Mutations in a nanobody directed at AlkB

A histidine of the iron-binding motif marks the site studied here on bacterial AlkB, an alpha-ketoglutarate-dependent dioxygenase. All structures and outcomes below were predicted by computation, and none was tested in the laboratory.

Target sequence: MPLTPIPLPAADLLLDPEFLPLPKAAELLTELTATIPWQHEAIRLFGRDVLQPRLTAWHGDAGATYRYSGLQLTPQPWTLALQQLRRHVEAVTGAAFNSVLLNLYRTGQDSMGWHADNEPELGPTPVIASVSLGATRSFRLRPRNPLLTPHPPLSLALTSGSLLVMRGLTQQHWLHSLPKTARVQEPRLNLTFRWVTS

Starting nanobody: QVQLQESGGGLVQPGGSLTLSCAASGYTGNIYTMGWFRQAPGKENEGVAAIKVKTGDTTYADSVKGRFTISRDNAKDTVYLRMNSLKPEDTAIYYCASIVYLFAFSRYVIYWGQGTQVTVSS

Folding the sequences together gives this model.
């Protein structure tokens, strides 16, 4: 099934709900969960650890190093599985990617708050390719400024093996999130492919 | 990167009030939390008050609850600490801090201000 536009104002979204066959998506979920060096990032506030509500990992080309005023972060090297997925995503999207951020939502209690992928290192019109594996979760979208982009919030059901592509000015005009839900007990893994300038 | 500039410190009598401000500049889009920490002479740095940028939720150290109020100007990337009923034990260097979550890199980063002195003495 080809990438199909989702019509939204001031956005460029495409979805293929069958980008990966379900058996392949399940196999990849199992392999990546077992092999990726997951991080549970935390910050200590007022005597308590505040853990981010998900596990994460960042992989990419050696040159995709983030350097900002005394801080240097380097992605883990591509694994074979991640490279193969990258090539497939590049073929379908026609875009190039030098990194992938992995977000593992262990249950419906893991989440991601409202944000845009608009760090300066991603450029003004990033191409963001998001592969979903495992449990179906609701992906929420809302305008950053409803007065400039009047549209109600909406939800996309991102099923296992789906590919969501966000392009153009989407990150300038829209915020997205993955809310908590009591209805889901199984994990979801999201792989977000991006080009990071250094 | 986020850069922080504090102001509003000074000398005040016990029972008095001060308001500290902290202006954030640079790339501020990923600020998760802004807050105030303090370091008294011979003491460890301790958290005083924090405000989550997205929700407005506030947290206070027990020693300042009911006396200090943190607030944020959404339009200006500025956080304020209103300090009432000041006591000699509030004497410290007060540091503004911002906690940034870098979504692209899955990391928290803390940026610190230079500090502003608050002295409470008769």

Residues were numbered sequentially along each chain, without an antibody numbering scheme. The starting nanobody reached the target mainly through CDR3, with further contacts from CDR1, CDR2 and its N-terminus. Each round mutated the template, meaning the best nanobody so far.

Round 1. Binding was evaluated for arginine 107 to lysine with tyrosine 108 to leucine, which hurt predicted binding. In the template's CDR3, Arg107 had rested on target Leu73, while Tyr108 lay along target Glu41, Ala42 and Ile43, its backbone hydrogen-bonded to Glu41. The variant could not be placed reliably. Leucine may have covered that stretch less well than a flat ring.

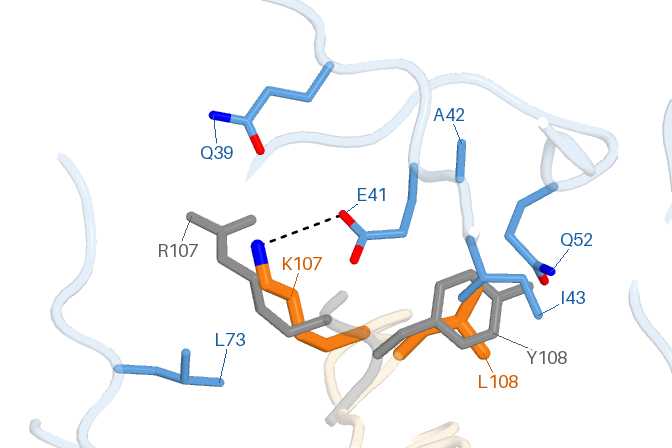
Arginine 107 to lysine and tyrosine 108 to leucine near target Glu41, Ile43 and Leu73, with old side chains gray, new ones orange and target residues blue. Each close-up shows one of several predicted models, with close polar atoms joined by dashes; the discussion ignores those that don't recur across predictions.

Round 2. By the model's reckoning, phenylalanine 105 to alanine with tyrosine 108 to proline gave a far weaker binder than the template. No dependable pose emerged. Alanine lacked the ring that had met target Trp58, Tyr66 and Val196, while proline removed both the ring and the backbone NH at 108. Either loss could have been responsible.

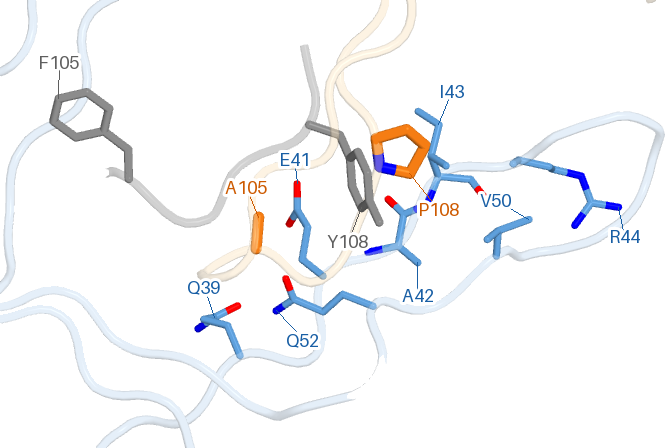
Phenylalanine 105 to alanine and tyrosine 108 to proline, laid onto the earlier pose, with target Glu41, Ala42 and Ile43.

Round 3. The predicted verdict on lysine 54 to serine with phenylalanine 103 to tyrosine was essentially unchanged binding. Position 54, in CDR2, made no lasting contact in either form. In CDR3, Tyr103 lay against target Met112 and His115 as phenylalanine had, suggesting that the hydroxyl added little. The template was retained.

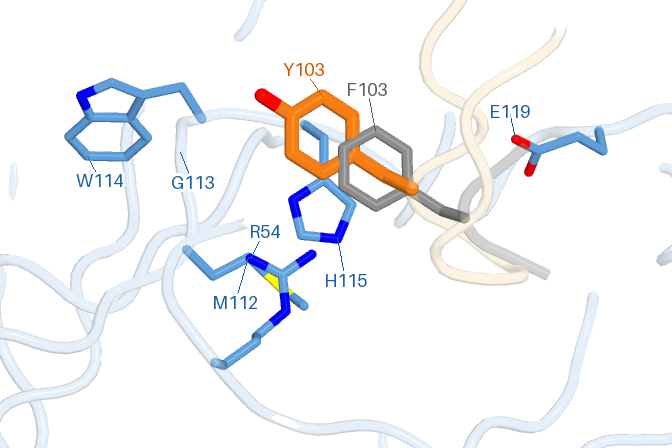
Phenylalanine 103 to tyrosine beside target Met112 and His115.

Round 4. Phenylalanine 105 to tyrosine was evaluated with tyrosine 108 to tryptophan, and the pair helped predicted binding. Tyr105 kept the old ring's contacts and also reached target Leu73. Trp108 preserved the backbone bond to target Glu41 and extended to target Val50 and Gln52. Broader aromatic coverage may have outweighed the hydrogen bonds lost by nanobody Asn30 and Tyr101. Both mutations entered the template.

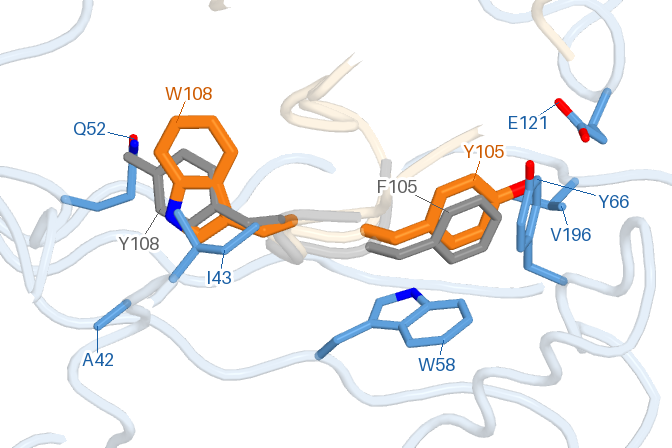
Phenylalanine 105 to tyrosine and tyrosine 108 to tryptophan among target Ile43, Gln52, Trp58 and Tyr66.

Round 5. In the model, tyrosine 27 to proline with phenylalanine 103 to proline bound much more weakly than the template. Tyr27, in CDR1, had covered target Asn118, Glu119 and Pro120. Phe103 had contacted target Met112 and His115, with a backbone hydrogen bond to Glu119. The variant's placement was uncertain, plausibly because the prolines removed both rings and constrained both loops.

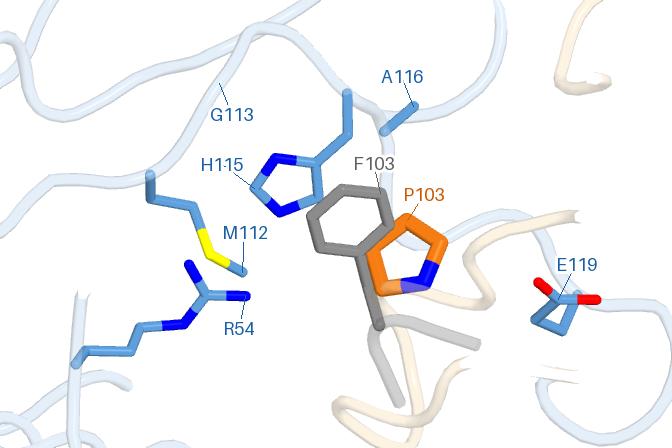
Phenylalanine 103 to proline near target Met112, His115 and Glu119.

Round 6. The computed verdict on glycine 29 to aspartate with arginine 107 to lysine was improved binding. Gly29, in CDR1, had made no steady contact, whereas Asp29 hydrogen-bonded to target Asn118 and formed a salt bridge with target Arg144. Lys107 stayed on target Leu73 and paired with target Glu41. Complementary charge probably helped, although the contributions were not separated. Both mutations were carried forward, and the tolerance of Lys107 pointed to Leu108 as the likelier problem in round 1.

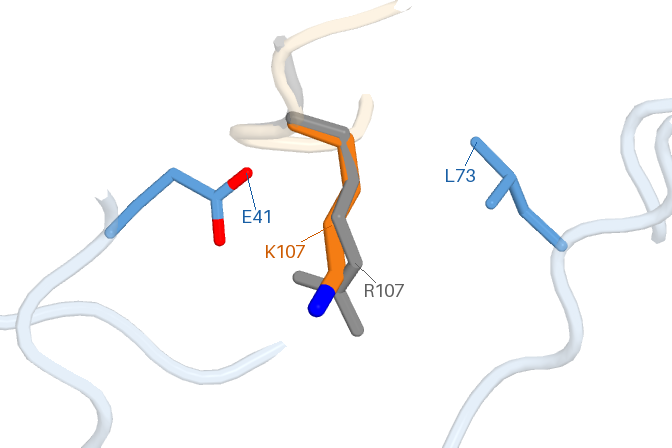
Arginine 107 to lysine beside target Glu41 and Leu73.

Round 7. Testing alanine 50 to methionine with leucine 102 to isoleucine showed that the pair hurt modelled binding. Met50, in CDR2, met target Phe46 just as alanine had. Position 102 exchanged target Tyr66 for Tyr68 and Glu119, while the nanobody lost the Asp29 hydrogen bond, the Phe103 backbone bond and Ile99's contact with target Leu45. Added bulk at 50 or branching near the backbone at 102 may have shifted the loops.

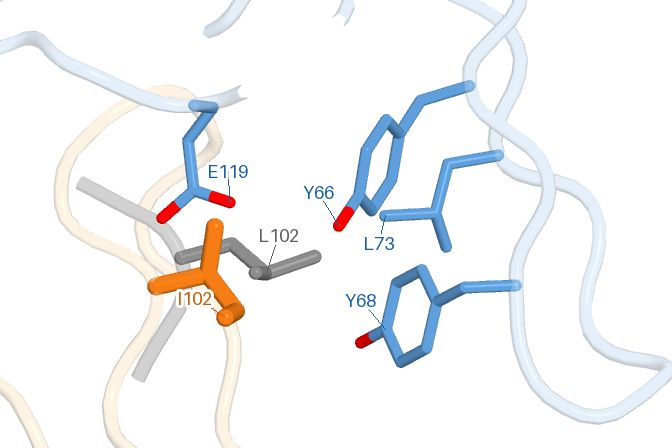
Leucine 102 to isoleucine among target Tyr66, Tyr68 and Glu119.

Round 8. By the model's reckoning, aspartate 29 to isoleucine with tyrosine 105 to valine made a far weaker binder than the template. Uncharged Ile29 only grazed target Asn118 and Arg144, forfeiting the hydrogen bond and salt bridge. Val105 still met target Trp58 and Tyr66, along with Leu73, but no longer reached Val196. The penalty probably reflected lost charge pairing, a poorly filled hydrophobic patch, or both.

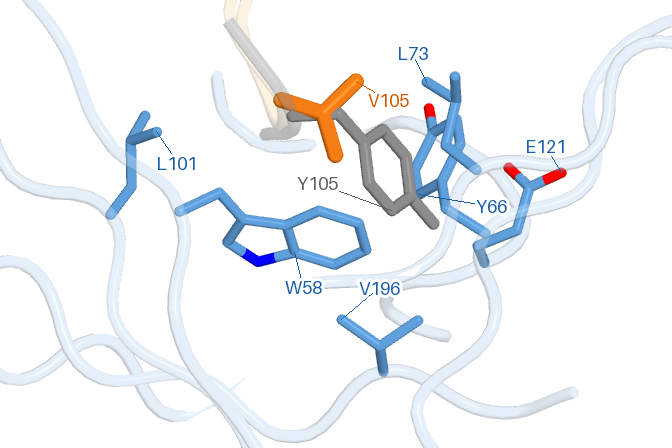
Tyrosine 105 to valine among target Trp58, Tyr66, Leu73 and Val196.

Round 9. The predicted verdict on leucine 102 to proline with phenylalanine 103 to isoleucine was reduced binding. Pro102 remained against target Tyr66. Ile103 kept its contact with target His115 and its backbone bond to Glu119 but lost Met112. A ring may have spanned the methionine and histidine better, although proline could also have strained CDR3.

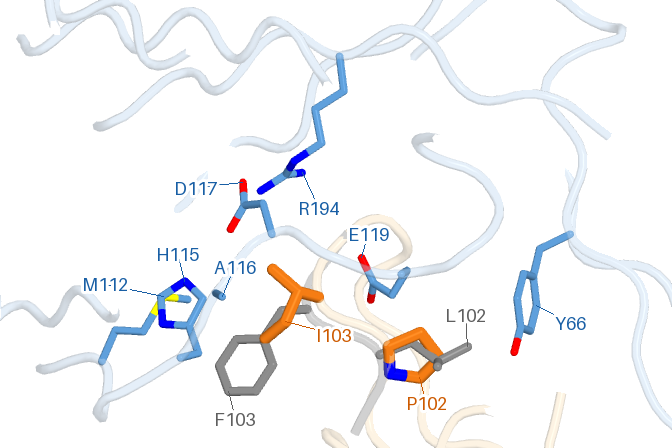
Leucine 102 to proline and phenylalanine 103 to isoleucine near target Tyr66, Met112 and His115.

Round 10. Binding was evaluated for phenylalanine 103 to tyrosine with serine 106 to threonine, which neither helped nor hurt appreciably in the prediction. Tyr103 again reproduced phenylalanine's contacts. Thr106 sat against target Thr56 and Leu101 but lacked serine's hydrogen bond to Thr56, suggesting that this bond was dispensable. Neither mutation was kept.

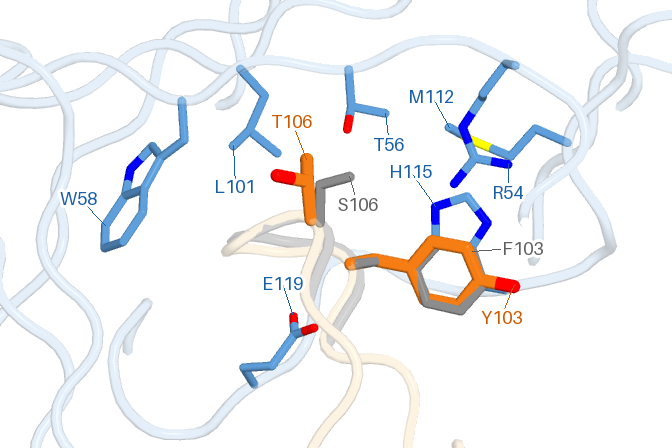
Phenylalanine 103 to tyrosine and serine 106 to threonine with target Thr56, Leu101, Met112 and His115.

Round 11. As modelled, tyrosine 105 to phenylalanine with tryptophan 108 to tyrosine bound about as well as the template. Phe105 matched tyrosine's contacts. Tyr108 gave up target Val50, while nanobody Tyr101 regained its hydrogen bond to target Gln52. Because this reversed round 4 without a clear cost, the larger rings' advantage appeared modest or dependent on context. Tyr105 and Trp108 stayed in the template.

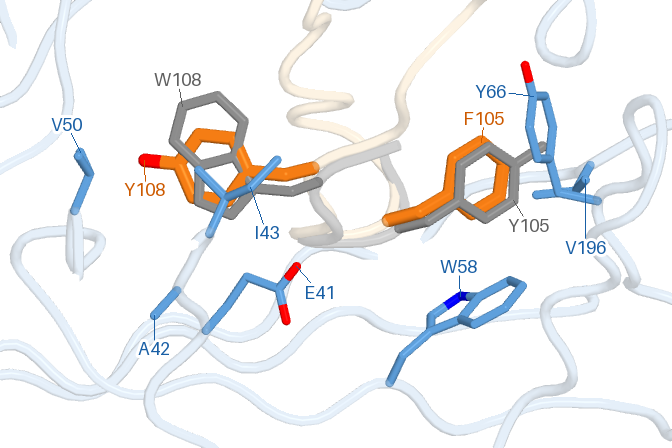
Tyrosine 105 to phenylalanine and tryptophan 108 to tyrosine with target Ile43, Val50, Trp58 and Tyr66.

Round 12. The computed verdict on serine 106 to glycine with valine 109 to alanine was improved binding. Ser106 had contacted target Thr56 and Leu101, and Val109 had rested on target Leu71; their replacements hardly brushed these residues. The contacts did not explain the gain, though smaller residues may have let CDR3 settle with less strain. Both were adopted.

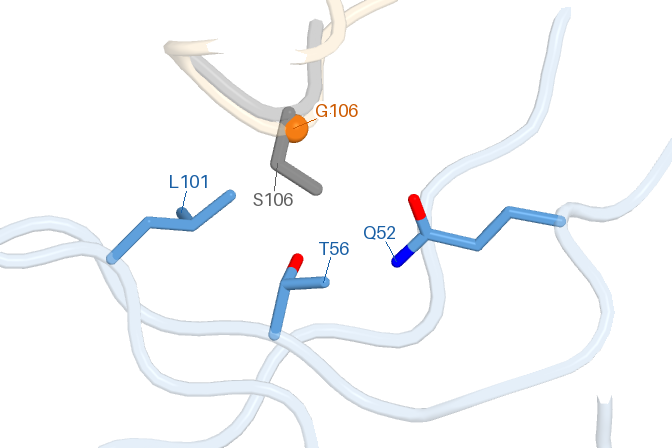
Serine 106 to glycine near target Thr56 and Leu101.

Round 13. Glycine 106 to lysine was evaluated with tyrosine 111 to phenylalanine, and the pair greatly hurt predicted binding. The model found no convincing placement. A long, charged lysine may not have fitted beside target Thr56 and Leu101, where glycine, serine and threonine had. At the end of CDR3, Tyr111 had lain on target Tyr68 and hydrogen-bonded to Tyr66, and phenylalanine lacked its hydroxyl.

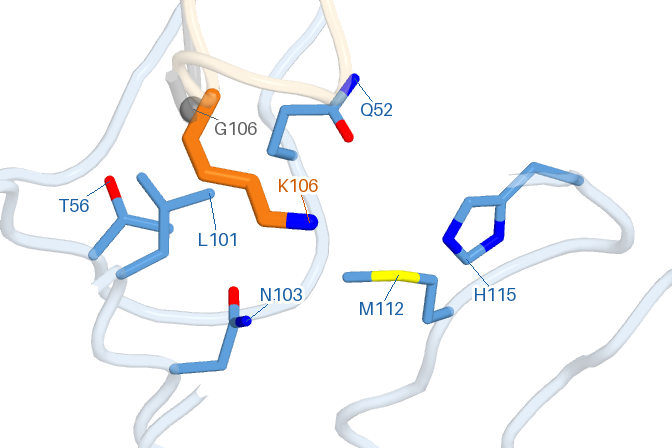
Glycine 106 to lysine near target Gln52, Thr56 and Leu101.

Round 14. By the model's reckoning, lysine 107 to proline with isoleucine 110 to phenylalanine gave a much weaker binder than the template. Its pose was unresolved. Proline could not supply Lys107's salt bridge to target Glu41 and may have bent CDR3. Phenylalanine might also have crowded target Ile43, against which Ile110 had fitted.

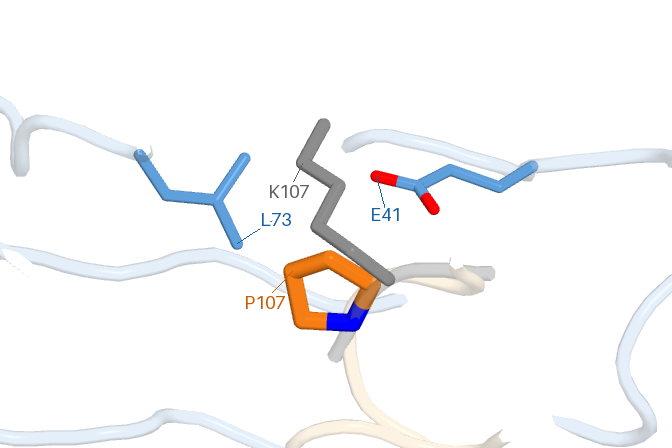
Lysine 107 to proline beside target Glu41 and Leu73.

Round 15. The predicted verdict on tyrosine 27 to phenylalanine with tyrosine 101 to tryptophan was roughly unchanged binding. Phe27 still covered target Asn118 to Pro120, without the hydrogen bond to Asn118. Trp101, in CDR3, lost tyrosine's bond to target Arg54 but touched Glu41 as well as Gln52. Nanobody Trp108 also lost its hydrogen bonds, so added packing may have offset the polar losses. The template was unchanged.

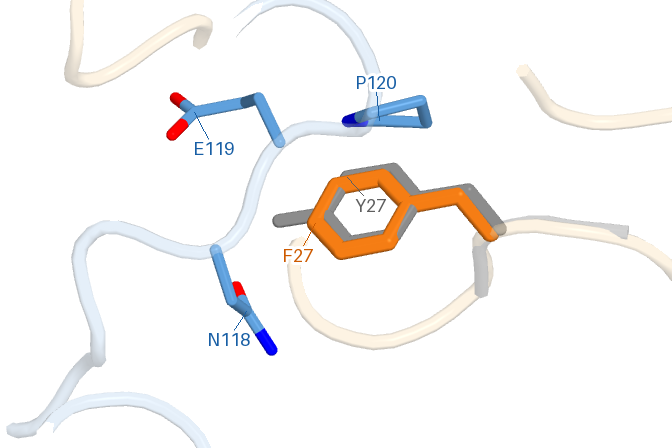
Tyrosine 27 to phenylalanine against target Asn118, Glu119 and Pro120.

The best design came from round 12 and carried Asp29, Tyr105, Gly106, Lys107, Trp108 and Ala109. It was predicted to bind far better than the starting nanobody, with a confidently modelled interface.

Final nanobody: QVQLQESGGGLVQPGGSLTLSCAASGYTDNIYTMGWFRQAPGKENEGVAAIKVKTGDTTYADSVKGRFTISRDNAKDTVYLRMNSLKPEDTAIYYCASIVYLFAYGKWAIYWGQGTQVTVSS

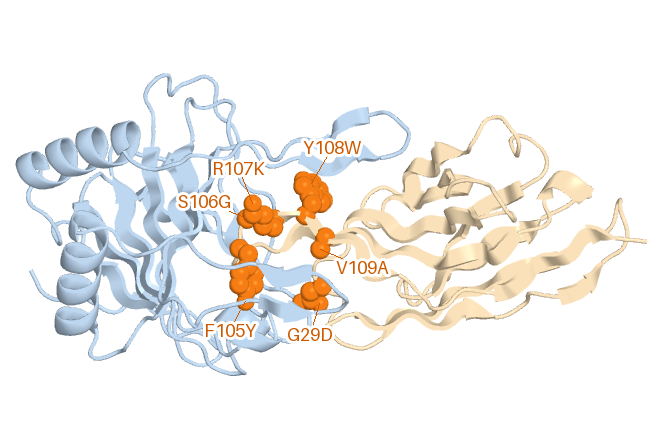
The final complex, with the target pale blue, the nanobody pale orange and side chains differing from the start as orange spheres.

Overall, the predictions favored aromatic residues at three CDR3 positions: phenylalanine or tyrosine at 103 against target Met112 and His115, either of these at 105 against Trp58, Tyr66 and Val196, and tryptophan or tyrosine at 108 along Glu41 to Ile43. Rings also suited nanobody positions 27 and 101. Around this core, they favored aspartate at 29 facing target Arg144, lysine at 107 facing target Glu41, and small residues at 106 and 109, with Ala50, Leu102, Ile110 and Tyr111 retained.

Because mutations came in pairs, individual blame remained uncertain. The predictions nevertheless argued against replacing the central rings with aliphatic side chains, introducing proline into the contacting loops, removing the charge at 29, or placing a long side chain at 106.